User: The target is a macrophage migration inhibitory factor homolog from Pentapetalae.

Target sequence: MPCLNISTNVNLDAVDISSLHSDATAAVAALLRRPEAHVMVVLKGSVSITFGGSADPAAHAELMSVGGFSPDVNQRLSAAIAAILEAKLSVPKHRFILKFYDVKGSDCGWNGSTC

Starting nanobody, numbered sequentially along the chain: QVQLVETGGGLVQAGGSLRLSCAASGRSISEYNIAWFRQAPGTEREFVALIDRDGDTDYADSVKGRFVISRDNDKNMAYLQMNSLKSEDTAIYYCGAFYAKFDSDSLSDPDVLYWGQGTQVTVSS

The predicted pose of the binder on its target:
Amino acid sequence: MPCLNISTNVNLDAVDISSLHSDATAAVAALLRRPEAHVMVVLKGSVSITFGGSADPAAHAELMSVGGFSPDVNQRLSAAIAAILEAKLSVPKHRFILKFYDVKGSDCGWNGSTC
Amino acid sequence: QVQLVETGGGLVQAGGSLRLSCAASGRSISEYNIAWFRQAPGTEREFVALIDRDGDTDYADSVKGRFVISRDNDKNMAYLQMNSLKSEDTAIYYCGAFYAKFDSDSLSDPDVLYWGQGTQVTVSS
Repeated sequence: MPCLNISTNVNLDAVDISSLHSDATAAVAALLRRPEAHVMVVLKGSVSITFGGSADPAAHAELMSVGGFSPDVNQRLSAAIAAILEAKLSVPKHRFILKFYDVKGSDCGWNGSTC
Repeated sequence: QVQLVETGGGLVQAGGSLRLSCAASGRSISEYNIAWFRQAPGTEREFVALIDRDGDTDYADSVKGRFVISRDNDKNMAYLQMNSLKSEDTAIYYCGAFYAKFDSDSLSDPDVLYWGQGTQVTVSS
């Protein structure tokens, strides 16, 4: 059950958030080889962020999954998610940080149980 | 969601030409880079050509000089012009939409966000 949690200082009022959710879901599902129905995407806009002391457009994301990570997969996930955020939010790739959380199934709760 | 549908496949003699079309619906194709892949029986799906949102193109070595990828954002279409066809070009051809730009050696199935259903191309000698 992958979960991508995105926070950005960009105001989302004028953003097509539906297309962002769809594209992020498709990217995560394809690269982790999981059904889209099992992918969660959380998007939070207008969050206070500085990076290098600047409040210019930035984003921070956390991708949690029970397995599926590897150096190659993670590089491709980083590239795909960064490209989506740049296209949709105008966040430059060098102002985006993505953290990967490979969790045990027993540490992931879903459907009233663990994964 | 974007839906992609390929058309234009068929039977053609070696040395002939075909033009494949990729029709997008649900969202504008202008949002995406577009790639063509192909799959022959008993093989993995392989990269053929890409065109990015800016119109820059890249090709697999096996099709360079013979295939031309293009896009028409106003018609929500992408195209693959296939010339000087060879029997080894026989495959199911798929169009795919993606964001991250990779060179032809790096682009693979998991990089593609949305796939079409494919169209068969058969080259007879």

All structures and binding outcomes here are computed predictions, with no measurements behind them.

How does the binder's Ala100Met variant stack up against the starting design?

Reply: Far behind it in predicted binding. Ala100, in the binder's CDR3 loop, rests against target Ala79. With methionine there is no reliable placement of the binder, so the new contacts are unknown. The longer side chain may simply not fit.

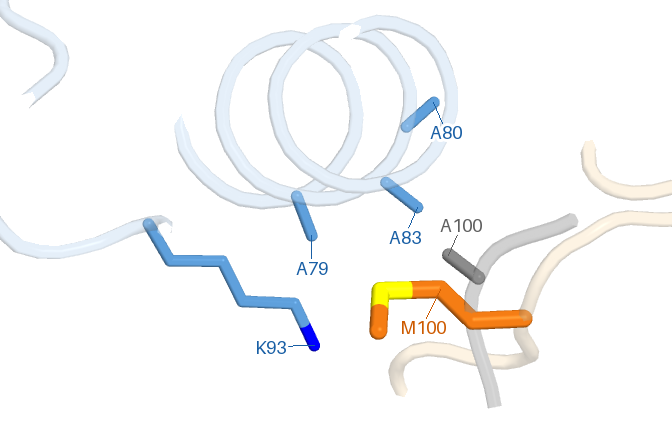
Ala100Met, with the old side chain in gray, the new one in orange, and target Ala79, Ala80, Ala83 and Lys93 in blue. Only one of the repeated predictions is pictured each time, with dashes for its possible hydrogen bonds; some don't hold up in repeat predictions, and the text doesn't count them.

User: Relative to the starting design, is Leu113Ile a tighter or a looser binder?

Reply: Tighter, by prediction, so the substitution is kept. Both side chains at this CDR3 position lie against Asp23, Ala26 and Ala27 on a target helix. The contacts don't explain the gain, though isoleucine's branch nearer the backbone may suit that surface better.

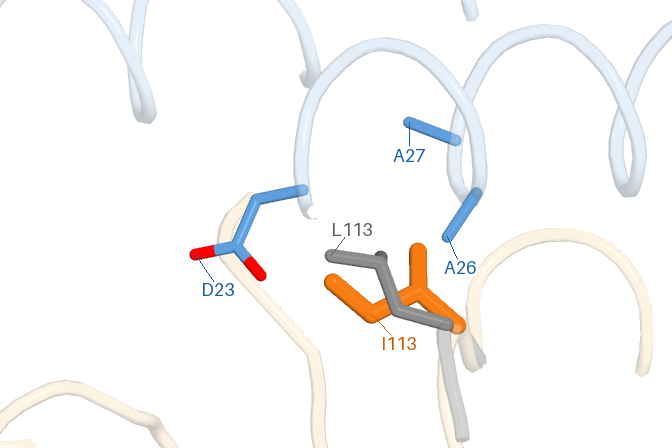
Leu113Ile beside target Asp23, Ala26 and Ala27.

User: True or false: Pro110Ser would boost the binder's affinity.

Reply: True, predicted affinity goes up, and Ser110 is carried forward. The CDR3 proline sits against target Leu31, whereas serine only grazes target Ala30, Leu31 and Arg33. Since direct packing decreases, the benefit may come from freeing the loop's backbone or placing a polar group near the arginine.

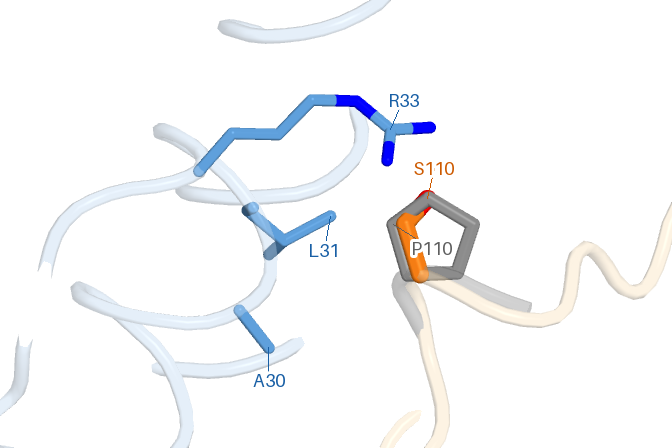
Pro110Ser with target Ala30, Leu31 and Arg33.

User: With Arg27Lys, would you call the result a stronger or weaker binder?

Reply: Weaker, as modelled, so arginine stays. In CDR1, Arg27 leans on target Ser19 and forms a salt bridge with target Asp23, near the like charge of target Lys88. Lysine keeps all this and adds hydrogen bonds to target Ser19 and Ser22, so the contacts don't account for the loss. Arginine's broad, flat charged group may pair better with the aspartate.

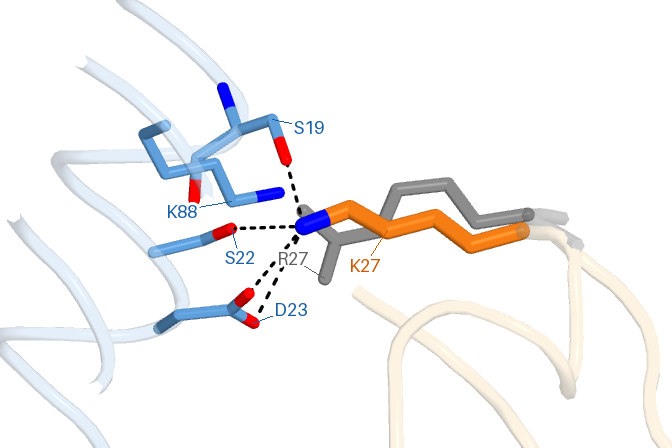
Arg27Lys among target Ser19, Ser22, Asp23 and Lys88.

User: Is Tyr32Phe better, worse or the same for binding, compared with the best design so far?

Reply: Better in the predictions, and it is adopted. The CDR1 tyrosine touches target Asp23 and donates a hydrogen bond to it, while phenylalanine hardly reaches it. Why that helps is unclear, but the aspartate has other binder partners and may gain little from another hydroxyl.

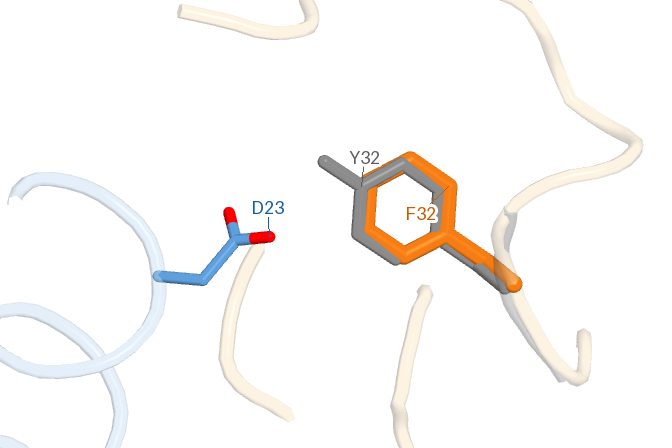
Tyr32Phe next to target Asp23.

User: Is binding impaired by Asp111Gly?

Reply: Yes, predicted binding is severely impaired, and the variant is dropped. Asp111 in CDR3 forms a salt bridge with target Arg76, whereas glycine makes no lasting contact. Binder Tyr114 also loses its hydrogen bond to the backbone of target Asp23. Losing the charge pair probably matters, and glycine may loosen the loop too.

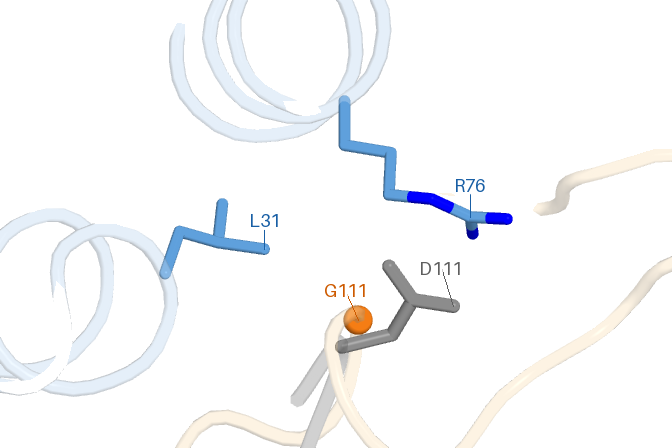
Asp111Gly with target Leu31 and Arg76.

User: How does Asp111Tyr stack up against the best design so far?

Reply: Far behind it, as computed. Tyrosine trades the salt bridge for contact with target Ala79, which binder Ala100 no longer packs against. Binder Ile113 also exchanges target Ala27 for Ile84. The neutral, bulky ring seems to disturb its neighbours without making up for the charge, so Asp111 stays.

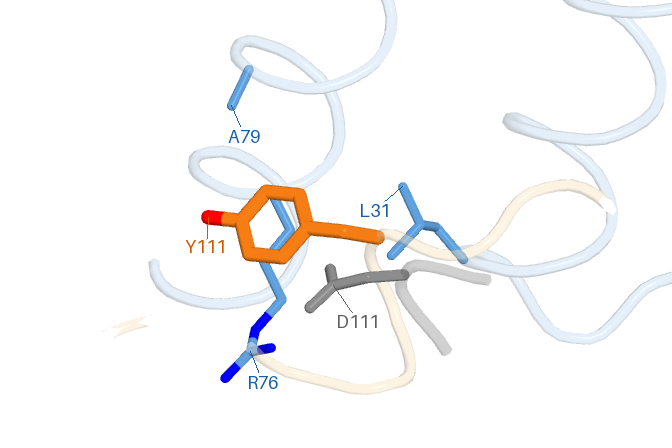
Asp111Tyr near target Leu31, Arg76 and Ala79.

User: Relative to the best design so far, is Arg27Ser tighter or looser?

Reply: Much looser, by prediction, and it is set aside. Serine has no stable contact with the target, probably being too short to reach Ser19 and Asp23 there as arginine does. Hydrogen bonds appear from binder Tyr99 to target Lys88 and from binder Ser110 to target Arg33, but they apparently cannot replace the salt bridge.

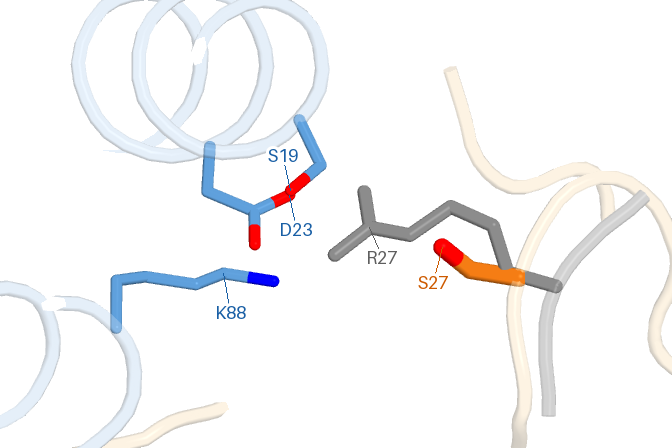
Arg27Ser with target Ser19, Asp23 and Lys88.

User: True or false: Tyr99Val would raise affinity for the target.

Reply: True, computed affinity rises, and Val99 joins the design. This CDR3 tyrosine hydrogen-bonds to target Asp23 and lies against it and target Ala83, Ile84 and Ala87. Valine gives up the hydrogen bond and settles on target Ala80, Ala83 and Ile84. A compact nonpolar side chain plausibly matches this hydrophobic helix face better.

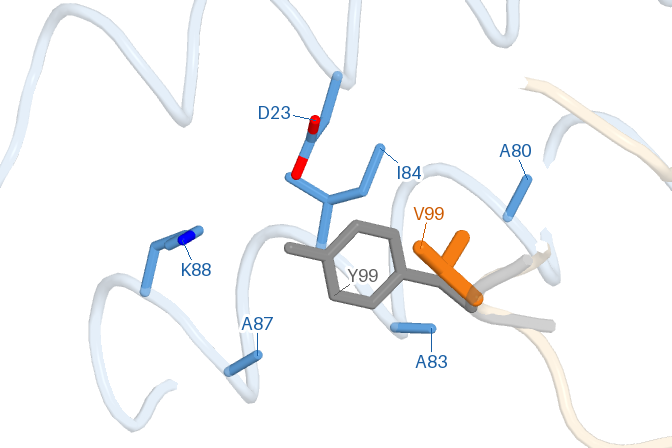
Tyr99Val among target Asp23, Ala80, Ala83, Ile84, Ala87 and Lys88.

User: Would Asp111Asn make a stronger or weaker binder?

Reply: A much weaker one is predicted, so aspartate remains. Asparagine still rests against target Arg76, but a neutral hydrogen bond replaces the salt bridge, and binder Val99 loses contact with target Ala80. Because aspartate and asparagine are so alike in size, this suggests that the negative charge itself matters.

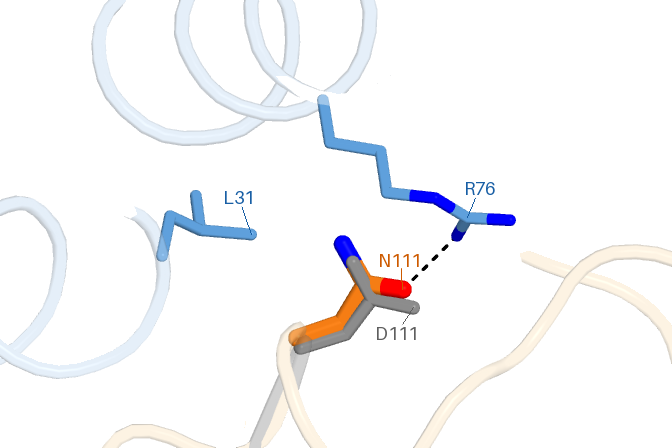
Asp111Asn beside target Leu31 and Arg76.

User: Is Val99Ser better than, worse than or the same as the best design so far?

Reply: Far worse in modelled binding, and valine is retained. Serine hydrogen-bonds to the backbone of target Ala80 but gives up valine's packing on that residue and its neighbours Ala83 and Ile84. Binder Gln1 also gains a hydrogen bond to target Ser18. Covering the hydrophobic patch appears to be worth more than these polar contacts.

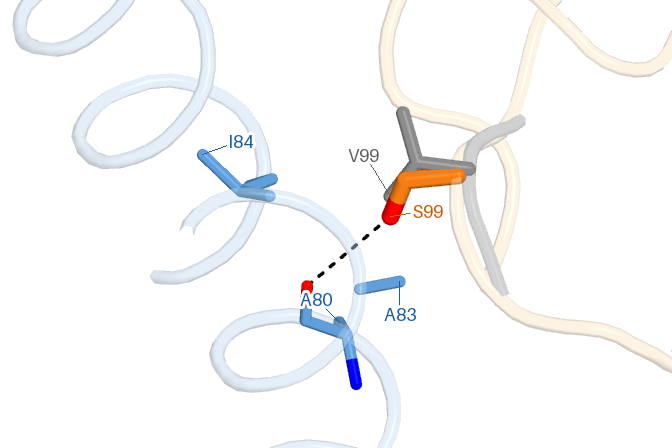
Val99Ser with target Ala80, Ala83 and Ile84.

User: Does Arg27His impair binding?

Reply: Yes, predicted binding falls sharply, and the substitution is discarded. Histidine still touches target Ser19 but, being shorter and mostly neutral, is a poor partner for target Asp23, and the salt bridge disappears. Binder Phe32 now lies against that aspartate, while binder Tyr114 loses its hydrogen bond to the backbone of target Ser22.

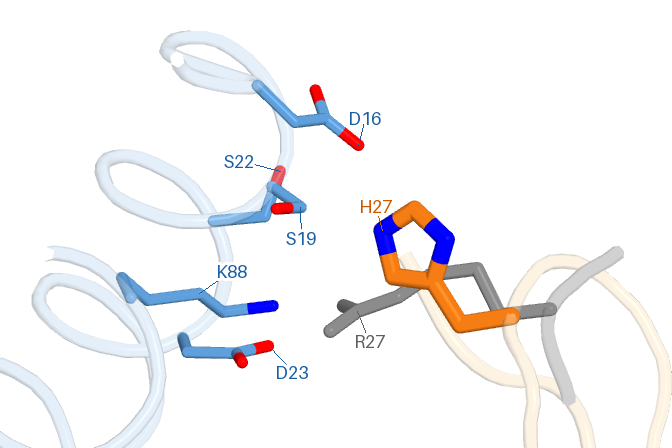
Arg27His among target Asp16, Ser19, Ser22, Asp23 and Lys88.

User: Where does Ile113Thr stand against the best design so far?

Reply: Far behind it in the predictions, so Ile113 stays. Isoleucine spans target Asp23, Ala26 and Ala27, while threonine holds only Ala26. Contact with target Ala80 also passes from binder Val99 to Ala100. Threonine is branched like isoleucine but smaller and polar, which suggests that this position needs hydrophobic bulk.

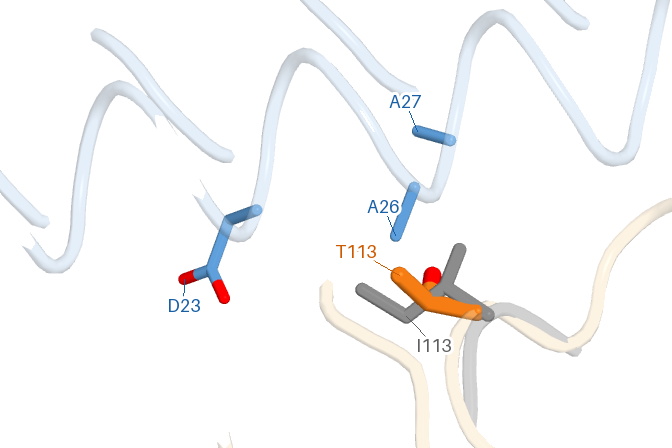
Ile113Thr beside target Asp23, Ala26 and Ala27.

User: Is Phe102Tyr a tighter or a looser binder than the best design so far?

Reply: Tighter, as modelled, and it is carried forward. Phe102 in CDR3 only brushes target Arg76, and tyrosine makes similarly light contact with target Arg76 and Ala79. These contacts don't explain the gain, although a hydroxyl may be welcome at the edge of the interface.

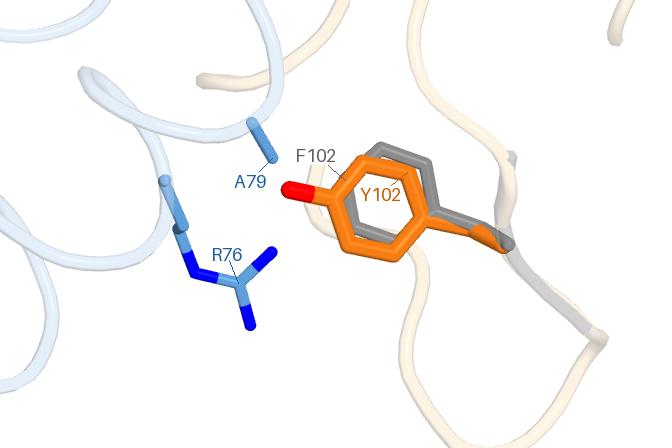
Phe102Tyr near target Arg76 and Ala79.

User: True or false: Tyr114Asn would boost affinity.

Reply: False; predicted affinity drops steeply, so tyrosine stays. Tyr114 in CDR3 lies against target Asp23 and Ala26, and hydrogen-bonds to the target's Ser22 and Asp23 backbone as well as the Asp23 side chain. Asparagine sustains no contact, presumably for lack of reach, and binder Ile113 also stops packing against target Asp23.

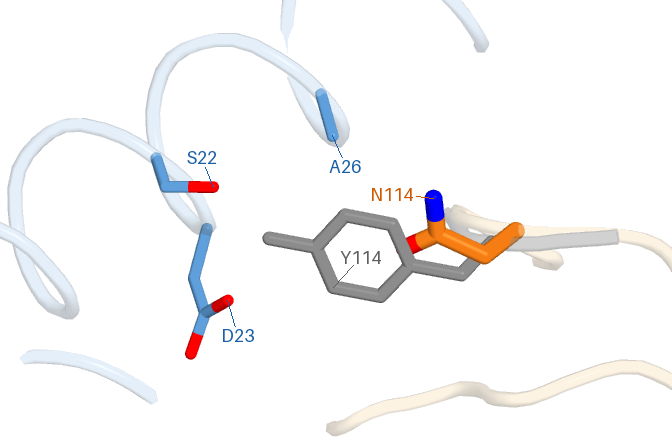
Tyr114Asn with target Ser22, Asp23 and Ala26.

User: Would you call Arg27Gln a stronger or weaker binder?

Reply: Much weaker, by prediction, and it is not kept. Glutamine preserves the contact with target Ser19 but offers target Asp23 only a hydrogen bond in place of the salt bridge. Binder Phe32 gains contact with that aspartate too. Serine, histidine and glutamine all cost more than lysine, so positive charge seems important here.

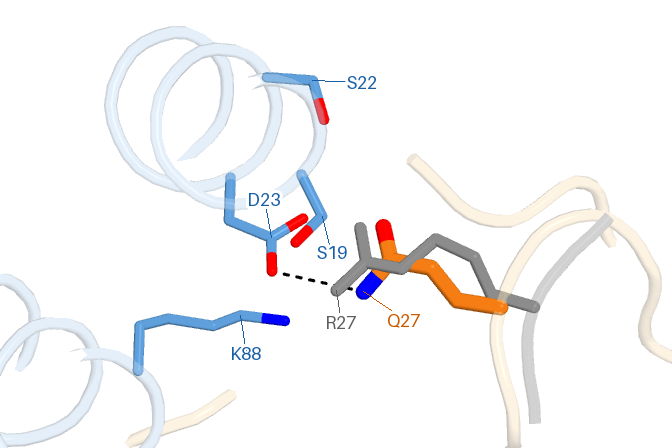
Arg27Gln among target Ser19, Ser22, Asp23 and Lys88.

User: Is Tyr114Asp better, worse or the same, compared with the best design so far?

Reply: Far worse for predicted binding, so Tyr114 remains. No trustworthy bound arrangement emerges, which leaves the explanation tentative. Aspartate lacks the ring and hydroxyl that engage target Ser22, Asp23 and Ala26, and it would probably bring a negative charge close to that of Asp23.

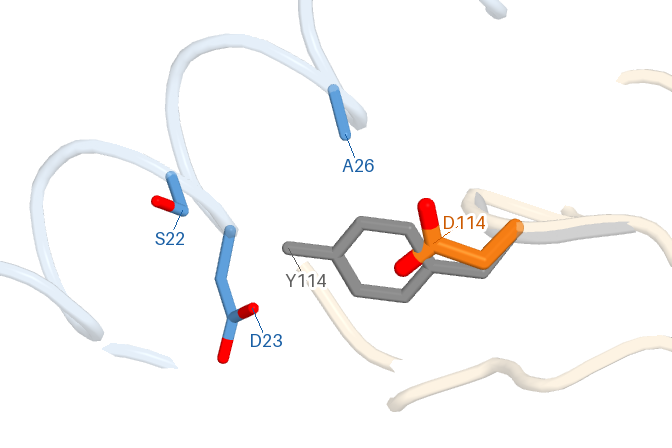
Tyr114Asp laid onto the earlier design's pose, with target Ser22, Asp23 and Ala26.

User: Which design is best overall?

Reply: The one combining Leu113Ile, Pro110Ser, Tyr32Phe, Tyr99Val and Phe102Tyr. It is predicted to bind far better than the starting nanobody, and its interface is modelled with confidence.

Final sequence: QVQLVETGGGLVQAGGSLRLSCAASGRSISEFNIAWFRQAPGTEREFVALIDRDGDTDYADSVKGRFVISRDNDKNMAYLQMNSLKSEDTAIYYCGAFVAKYDSDSLSDSDVIYWGQGTQVTVSS

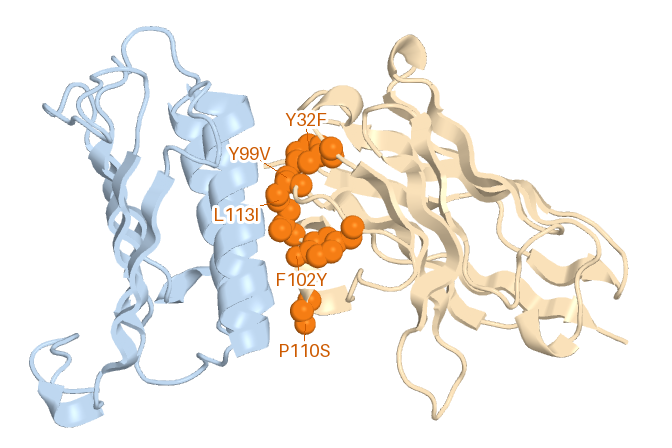
The whole final complex, with the target in pale blue, the binder in pale orange and the side chains that differ from the start as orange spheres.

User: What does this target want from a binder?

Reply: The predictions favor compact hydrophobic packing on the target's helices, flanked by charge pairs. Binder Val99 covers target Ala80, Ala83 and Ile84, the small binder Ala100 meets target Ala79, and binder Ile113 covers target Asp23, Ala26 and Ala27. Beside it, Tyr114 supplies both a ring for packing and hydrogen bonds to target Ser22 and Asp23.

For the charge pairs, they favor arginine at binder position 27 facing target Asp23, and aspartate at 111 facing target Arg76. Binder Glu31 also pairs with target Lys88, and binder Ser106 makes a backbone hydrogen bond with target Arg76, though no variant tests either. At the margins, the preferred binder residues are Phe32, Tyr102 and Ser110, which hydrogen-bonds to target Arg33 in the final model.

The predictions argue against removing the charge at binder position 27 or 111, placing small polar residues at 99, 113 or 114, and putting methionine at 100. Extra hydrogen bonds alone are a poor guide, since several variants gain them and still lose predicted affinity.